The target is a type II bacterial toxin-antitoxin system ParE-like toxin domain-containing protein.

Target sequence: MKIFQMMRFKNYAKKLPRHFQQVVLDAVEDIMANPDAGELKKGDLAGFRVHKFTMGRQLILMAYKVENDSLVLYQAGPHENFYKNLKRYLKEIGG

Starting minibinder: MTLEDLKKRAEEVHREVVARARAEGEEVDLDDVEARVEQALLERLRDNGFRVKSVSVKINVKDLVSLEPESVEIKIKVYPDKGNEEKLKKLLQ

The predicted pose of the binder on its target:
């Protein structure tokens, strides 16, 4: 399974301290092992799955799709406006 | 702390987030409300000594006008250590 990172995900991950980068990498590996683990979304987010994991004191959400045996990582971050921000992002990149 | 306590906390946070958004004239995004609830439950579980791997919550509302919670489903994953296992067993009783 190939992995692709959208720019928003890549920028988020790059800014993390190294020990948190490992936490995110572990979460990506969990999804690669079980792509169906994330909650399947509906409506405006149809086709997206969201995987959830703890990092420090926060619950982190990671939005992704599985397309043609590839994992596409769109957004990761804490709960604050996560879905509103994701929906806005999807409109910006061509919806 | 019991599962009923967690469900009551989830409903409390849900109502608070909805009420705040409405008071500020903001659109209510039920997915974001759920995410805020999940964070609040993570905090409560950590305060009670759990090392939590993830929390997922599904809240069904009674109707789209009131947005009152009708049912709450909670999934909790904890790290497999002796302390967490005993607390989890007690929680699920």

All structures and effects here come from comparing computed models, and none has been measured.

The first mutant is D32E, in the binder's second helix. D32 rests against target N81 and Y83 and hydrogen bonds to the backbone of target F82, Y83 and K84. Once D32E is made, the predicted interaction is severely undermined. The mutant cannot be placed reliably, so there are no new contacts to read. Aspartate appears to cap the start of a target helix, where backbone NH groups lack partners, and an extra methylene may suit that geometry less well.

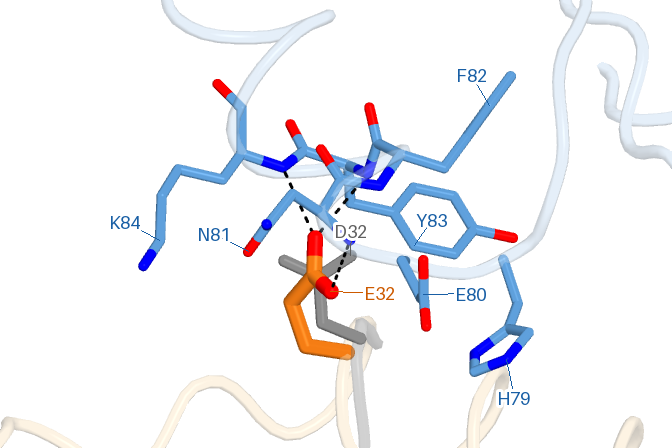
D32E with target H79 through K84, showing the old side chain in gray, the new one in orange and target residues in blue. Dashes in these pictures mark polar contacts in a single prediction; a bond that most other predictions lack is treated as absent in the text.

A35S/R46Q changes two positions on the same helix. A35 touches target H79, while R46 bonds to the backbone of target G56 and lies against the similarly charged target R57. Predicted affinity turns out higher, making this the current lead. S35 adds a hydrogen bond to the target H79 backbone, and Q46 keeps the bond R46 made. Binder D47 now pairs with target R57, and binder L42 reaches target T54. The added bond and the relief of repulsion are both plausible causes, but their shares cannot be separated.

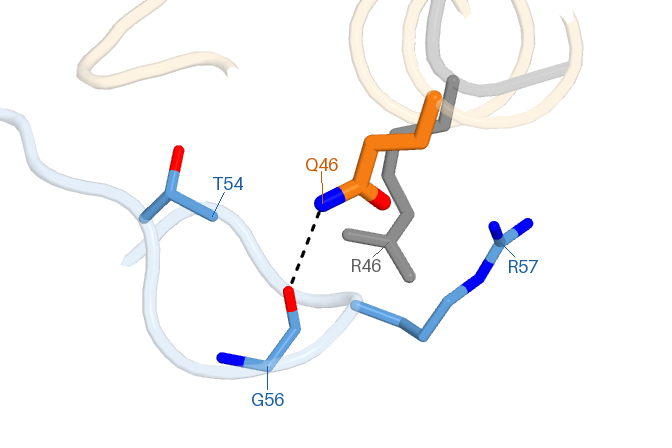
R46Q beside target T54, G56 and R57.

On that background, E38L replaces a second-helix glutamate that lies against target K52 and L59 and forms a salt bridge with the lysine. Affinity is expected to sink far below the current lead's. No dependable binding mode emerges. Leucine could offer nonpolar contact but cannot pair with a charge, so the missing salt bridge is the likely problem.

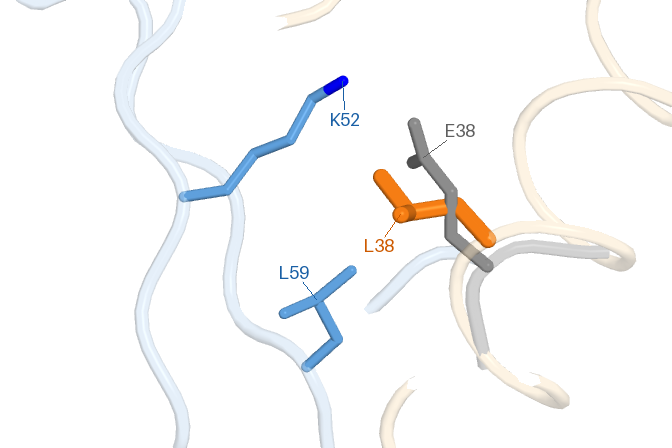
E38L overlaid on the earlier design's pose, with target K52 and L59.

R36F/Q39K alters two second-helix residues that touch target H79, with Q39 also bonding to the backbone of target R57 and L59. In the model, this mutant performs far worse than the current lead. Both new side chains still meet the histidine, but the Q39 bonds vanish, and binder E38, L42 and Q46 each lose contact too. I suspect Q39K, since lysine cannot both donate and accept hydrogen bonds as an amide does, though R36F may contribute.

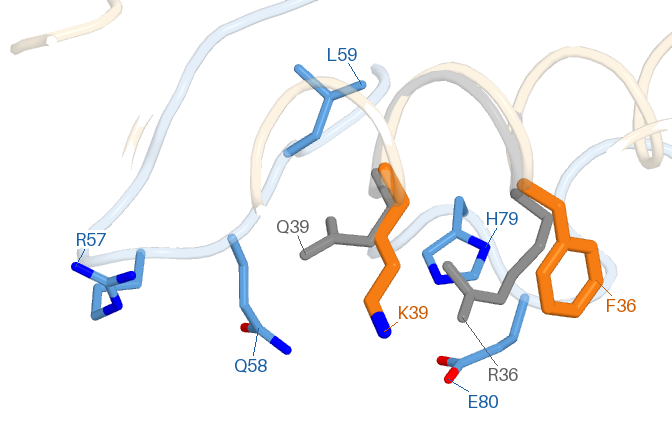
R36F/Q39K among target R57, Q58, L59, H79 and E80.

Early in the second helix, D31S swaps out an aspartate that pairs with target K41 and touches target Y83. With this mutation, the modelled interaction is greatly weakened. S31 still touches the tyrosine, but the salt bridge goes. Binder D29 also loses its bridge to target K87, and binder D32 loses part of its hold. The charge at 31 probably helps seat this whole stretch.

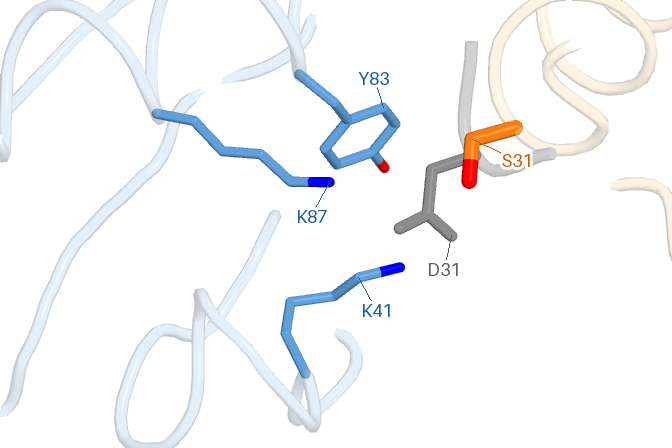
D31S with target K41, Y83 and K87.

Q39E/Q46K puts charges in place of two glutamines that bond to the target backbone, Q39 at R57 and L59 and Q46 at G56. Computed affinity comes out much lower, and the placement is too uncertain to interpret. Glutamate lacks the amide's hydrogen bond donor, and lysine restores a positive charge near target R57, so either could be responsible.

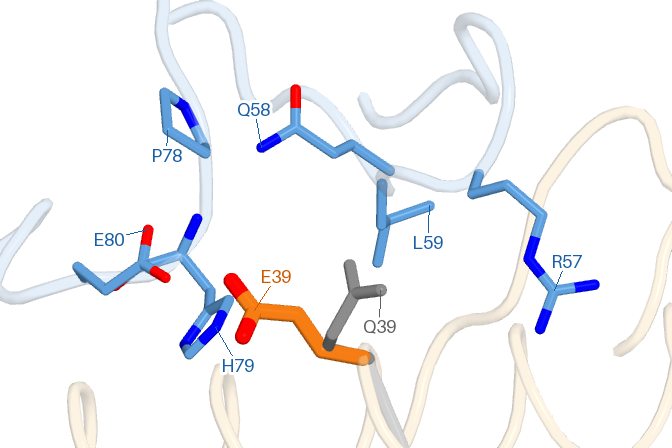
Q39E overlaid on the earlier design's pose, with target R57 through L59 and P78 through E80.

L42K changes the second-helix leucine nestled against target T54, Q58 and L59. Its affinity is predicted to fall far below that of the current lead. The binder adopts a different pose, in which K42 has no lasting partner. This patch likely needs a nonpolar side chain, since burying a lysine without a countercharge is costly.

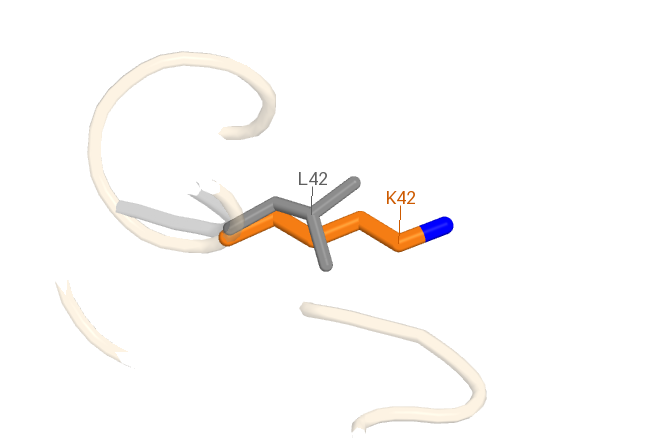
L42K with the old binder overlaid on the new pose and no target residue close enough to draw.

S35T/E38A changes both the serine bonded to the target H79 backbone and the glutamate that meets target K52 and L59. The pair fares far worse than the current lead in the prediction. T35 touches target L61, H79 and Y83 but makes no hydrogen bond, A38 only grazes target L59, and binder D32 loses much of its bonding. Losing the acid would fit the E38L result, although the branched threonine could also be shifting the helix.

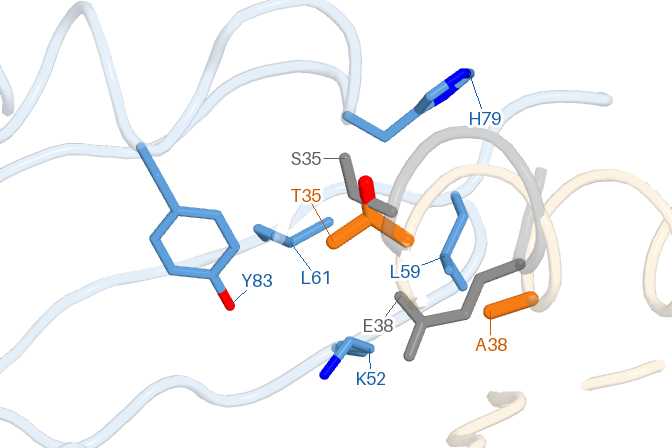
S35T/E38A with target K52, L59, L61, H79 and Y83.

D32R reverses the charge of the aspartate that bonds to the backbone of target F82, Y83 and K84. Once it is made, the predicted interaction is badly undermined, and the model finds no convincing arrangement. A long, positive side chain is presumably a poor match for the NH groups and partial positive charge at the start of a helix.

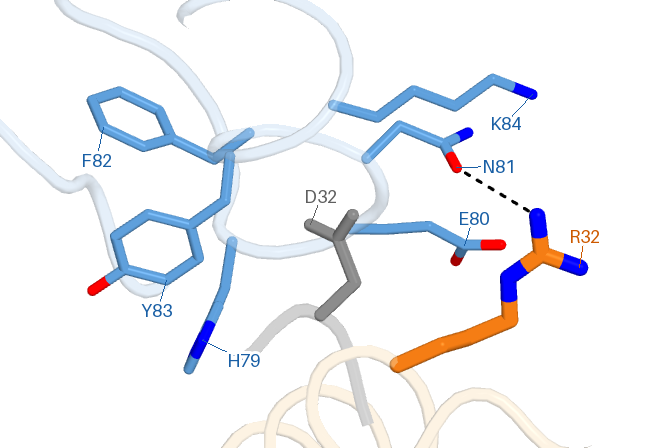
D32R with target H79 through K84.

Q39W puts a large aromatic in place of the amide that touches target H79 and bonds to the backbone of target R57 and L59. Modelled affinity turns out lower. W39 keeps only the histidine contact. Binder Q46 moves its backbone bond from target G56 to R57, and binder E38 and L42 lose some packing. Bulk apparently does not make up for the glutamine's hydrogen bonds.

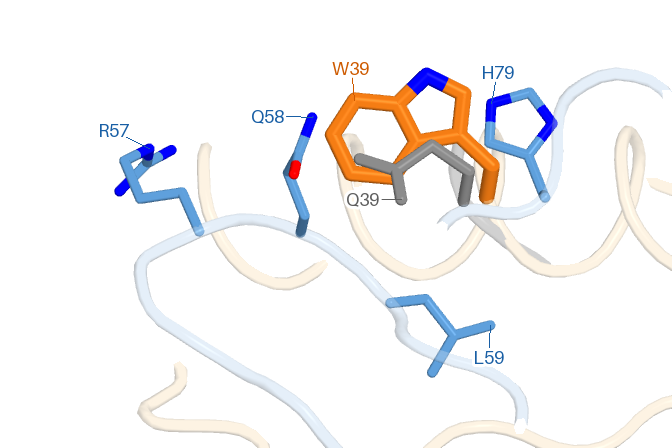
Q39W beside target R57, Q58, L59 and H79.

D32E returns, now on the A35S/R46Q background, where D32 still holds target N81 through K84. Affinity is expected to drop below the current lead's. E32 keeps the aspartate's contacts and adds a bond to the target N81 backbone, while binder E34 gains a salt bridge to target K52. These contacts don't explain the loss, though ordering a more flexible side chain may carry a cost.

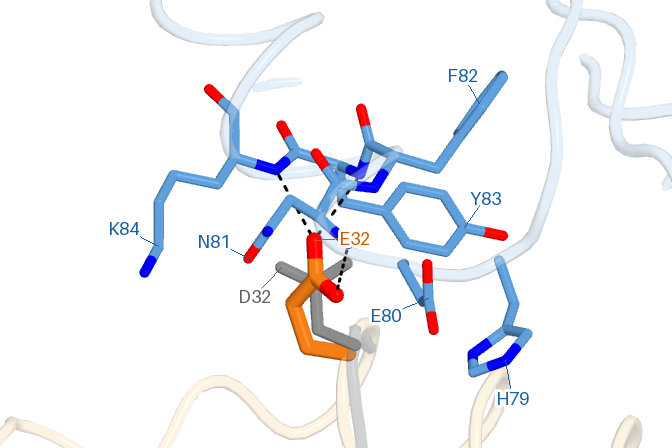
D32E alongside target H79, E80, N81, F82, Y83 and K84.

D29Y/D32V removes two acids: D29, in the loop before the second helix, pairs with target K87, and D32 caps the target helix. This mutant is predicted to perform far worse than the current lead. Y29 finds no stable contact and V32 merely brushes target H79, while binder D31 and R36 lose their partners. Valine's side chain cannot accept hydrogen bonds, which likely matters, but D29Y is not tested alone.

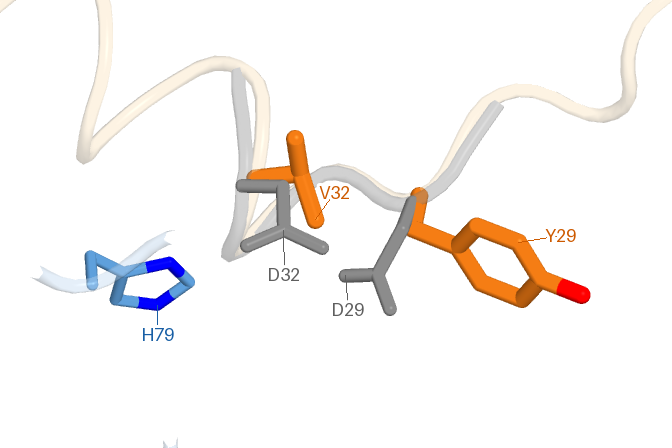
D29Y/D32V with target H79, the old binder overlaid on the new pose.

R36Y replaces the second-helix arginine that leans on target H79. With it in place, the predicted interaction is strengthened, and A35S/R36Y/R46Q becomes the current lead. Y36 lies against both H79 and E80 of the target, and binder loop residue E26 gains a salt bridge to target K84. The flat ring probably covers this target loop better than a flexible arginine does. That also adds to the suspicion that Q39K was the trouble in R36F/Q39K.

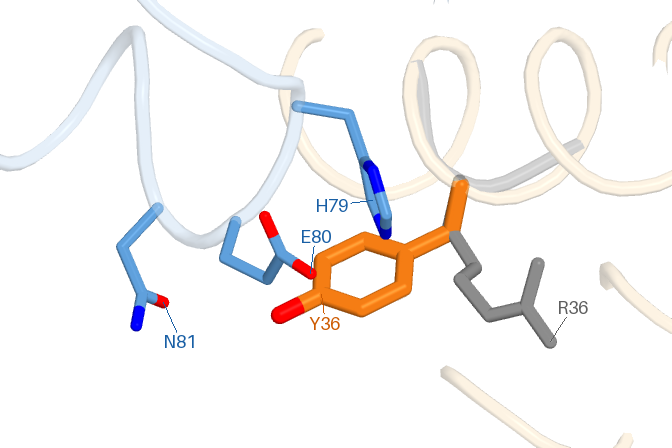
R36Y next to target H79, E80 and N81.

D32E is now tried with Y36 present, the aspartate again contacting target N81 through K84. Computed affinity ends up lower. E32 makes the same contacts, but the binder's E26, E27 and D29 all let go of target K84. Salt bridges form from binder E34 to target K52 and from binder K53 to target D30, though E34 also sits near the like charge of target E39. The longer side chain may keep the cap at the expense of the neighboring loop.

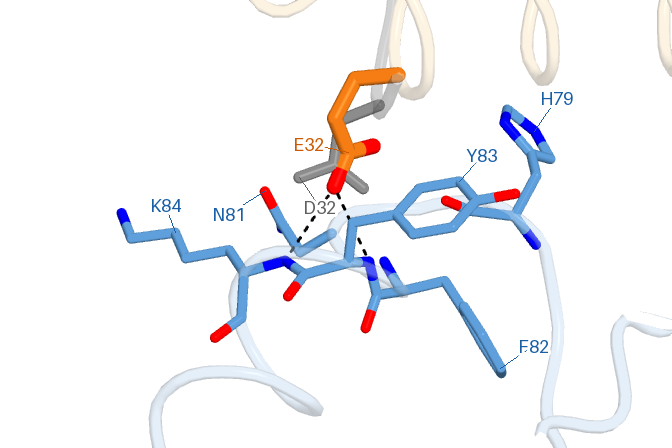
D32E with target H79 and N81 through K84.

D32E/Q46F combines that change to the capping aspartate with one at Q46, which bonds to the target G56 backbone and touches target R57. Predicted affinity sinks far below the current lead's. E32 still bonds to the target backbone, while F46 keeps only the arginine contact. Binder S35 loses its hydrogen bond, and binder E27 and D29 lose target K84. The drop exceeds that of D32E alone, suggesting that phenylalanine adds a cost in this setting.

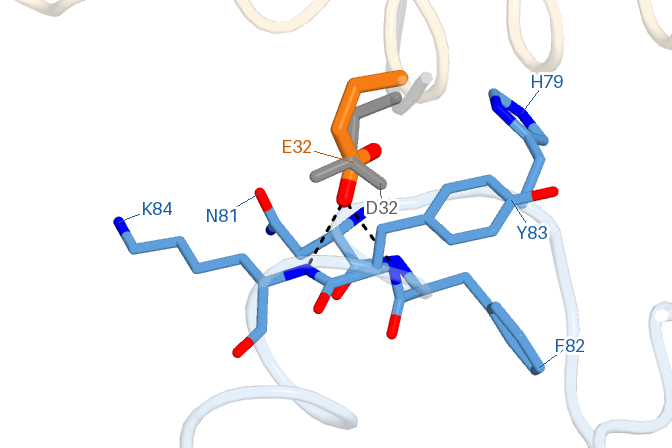
The D32E mutation of this pair, with target H79, N81, F82, Y83 and K84.

Y36K/K53N changes the tyrosine covering target H79 and E80, plus a lysine in the binder's first strand whose backbone bonds to target T54. The modelled performance is far worse than the current lead's. N53 keeps those bonds, as main-chain contacts often allow. K36 touches only the histidine, and binder E27 loses its bond to target K84. Loss of the ring is the likelier cause, although K53N is not isolated.

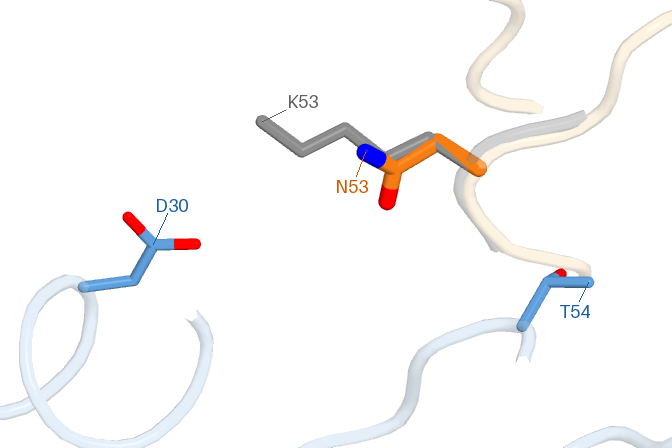
K53N near target D30 and T54.

E24K reverses a charge in the binder's first helix, at a position with no persistent target contact. Once it is made, the predicted interaction is about as strong as before, and the current lead stays. K24 has no partner either, which probably explains the tolerance. Binder E27 loses its bond to target K84 and binder E34 approaches target E39, with no clear net effect.

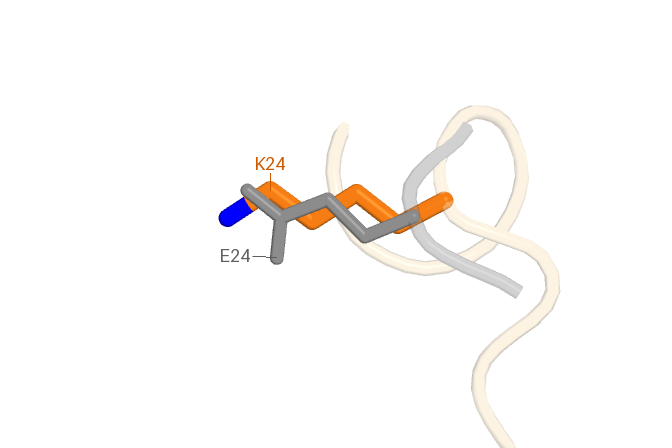
E24K, with no target residue near enough to draw.

E24K/Q46M pairs that noncontacting position with the glutamine that meets target G56 and R57. Predicted affinity turns out essentially unchanged, so neither mutation is kept. M46 rests on the arginine without the backbone hydrogen bond, K24 still makes no steady contact, and binder E26 loses its bridge to target K84. The bond at 46 therefore looks dispensable, and a flexible, uncharged side chain may be enough.

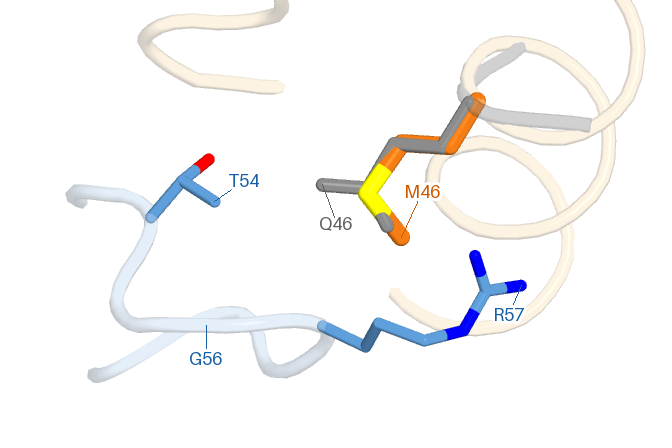
Q46M beside target T54, G56 and R57.

The best design overall is A35S/R36Y/R46Q, which has a confidently modelled interface and is predicted to bind far better than the start.

Final sequence: MTLEDLKKRAEEVHREVVARARAEGEEVDLDDVESYVEQALLERLQDNGFRVKSVSVKINVKDLVSLEPESVEIKIKVYPDKGNEEKLKKLLQ

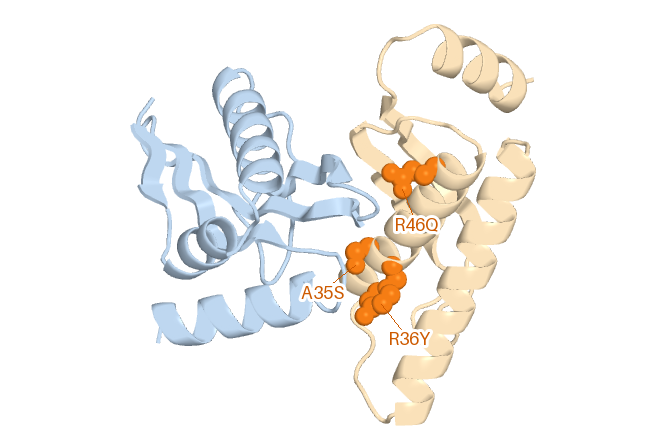
The whole final complex, with the target in pale blue, the binder in pale orange and the side chains that differ from the start as orange spheres.

For this target, the predictions favor a binder helix whose side chains bond to exposed target backbone. The clearest case is aspartate at 32, facing target F82 through K84, where even glutamate is worse on every background tried. Glutamine is preferred at 39, for the backbone of target R57 and L59. Serine at 35 bonds to the target H79 backbone, though its benefit is only seen together with R46Q.

Around these, the models favor acids at 31 and 38 for target K41 and K52, leucine at 42 for target T54, Q58 and L59, and tyrosine at 36 over target H79 and E80. Position 46, beside target R57, takes a neutral, flexible residue such as glutamine or methionine. They argue against removing the acids, lengthening 32, placing bulk at 39 or putting positive charge on this helix face, since every mutant that introduces lysine or arginine there is predicted to bind far worse.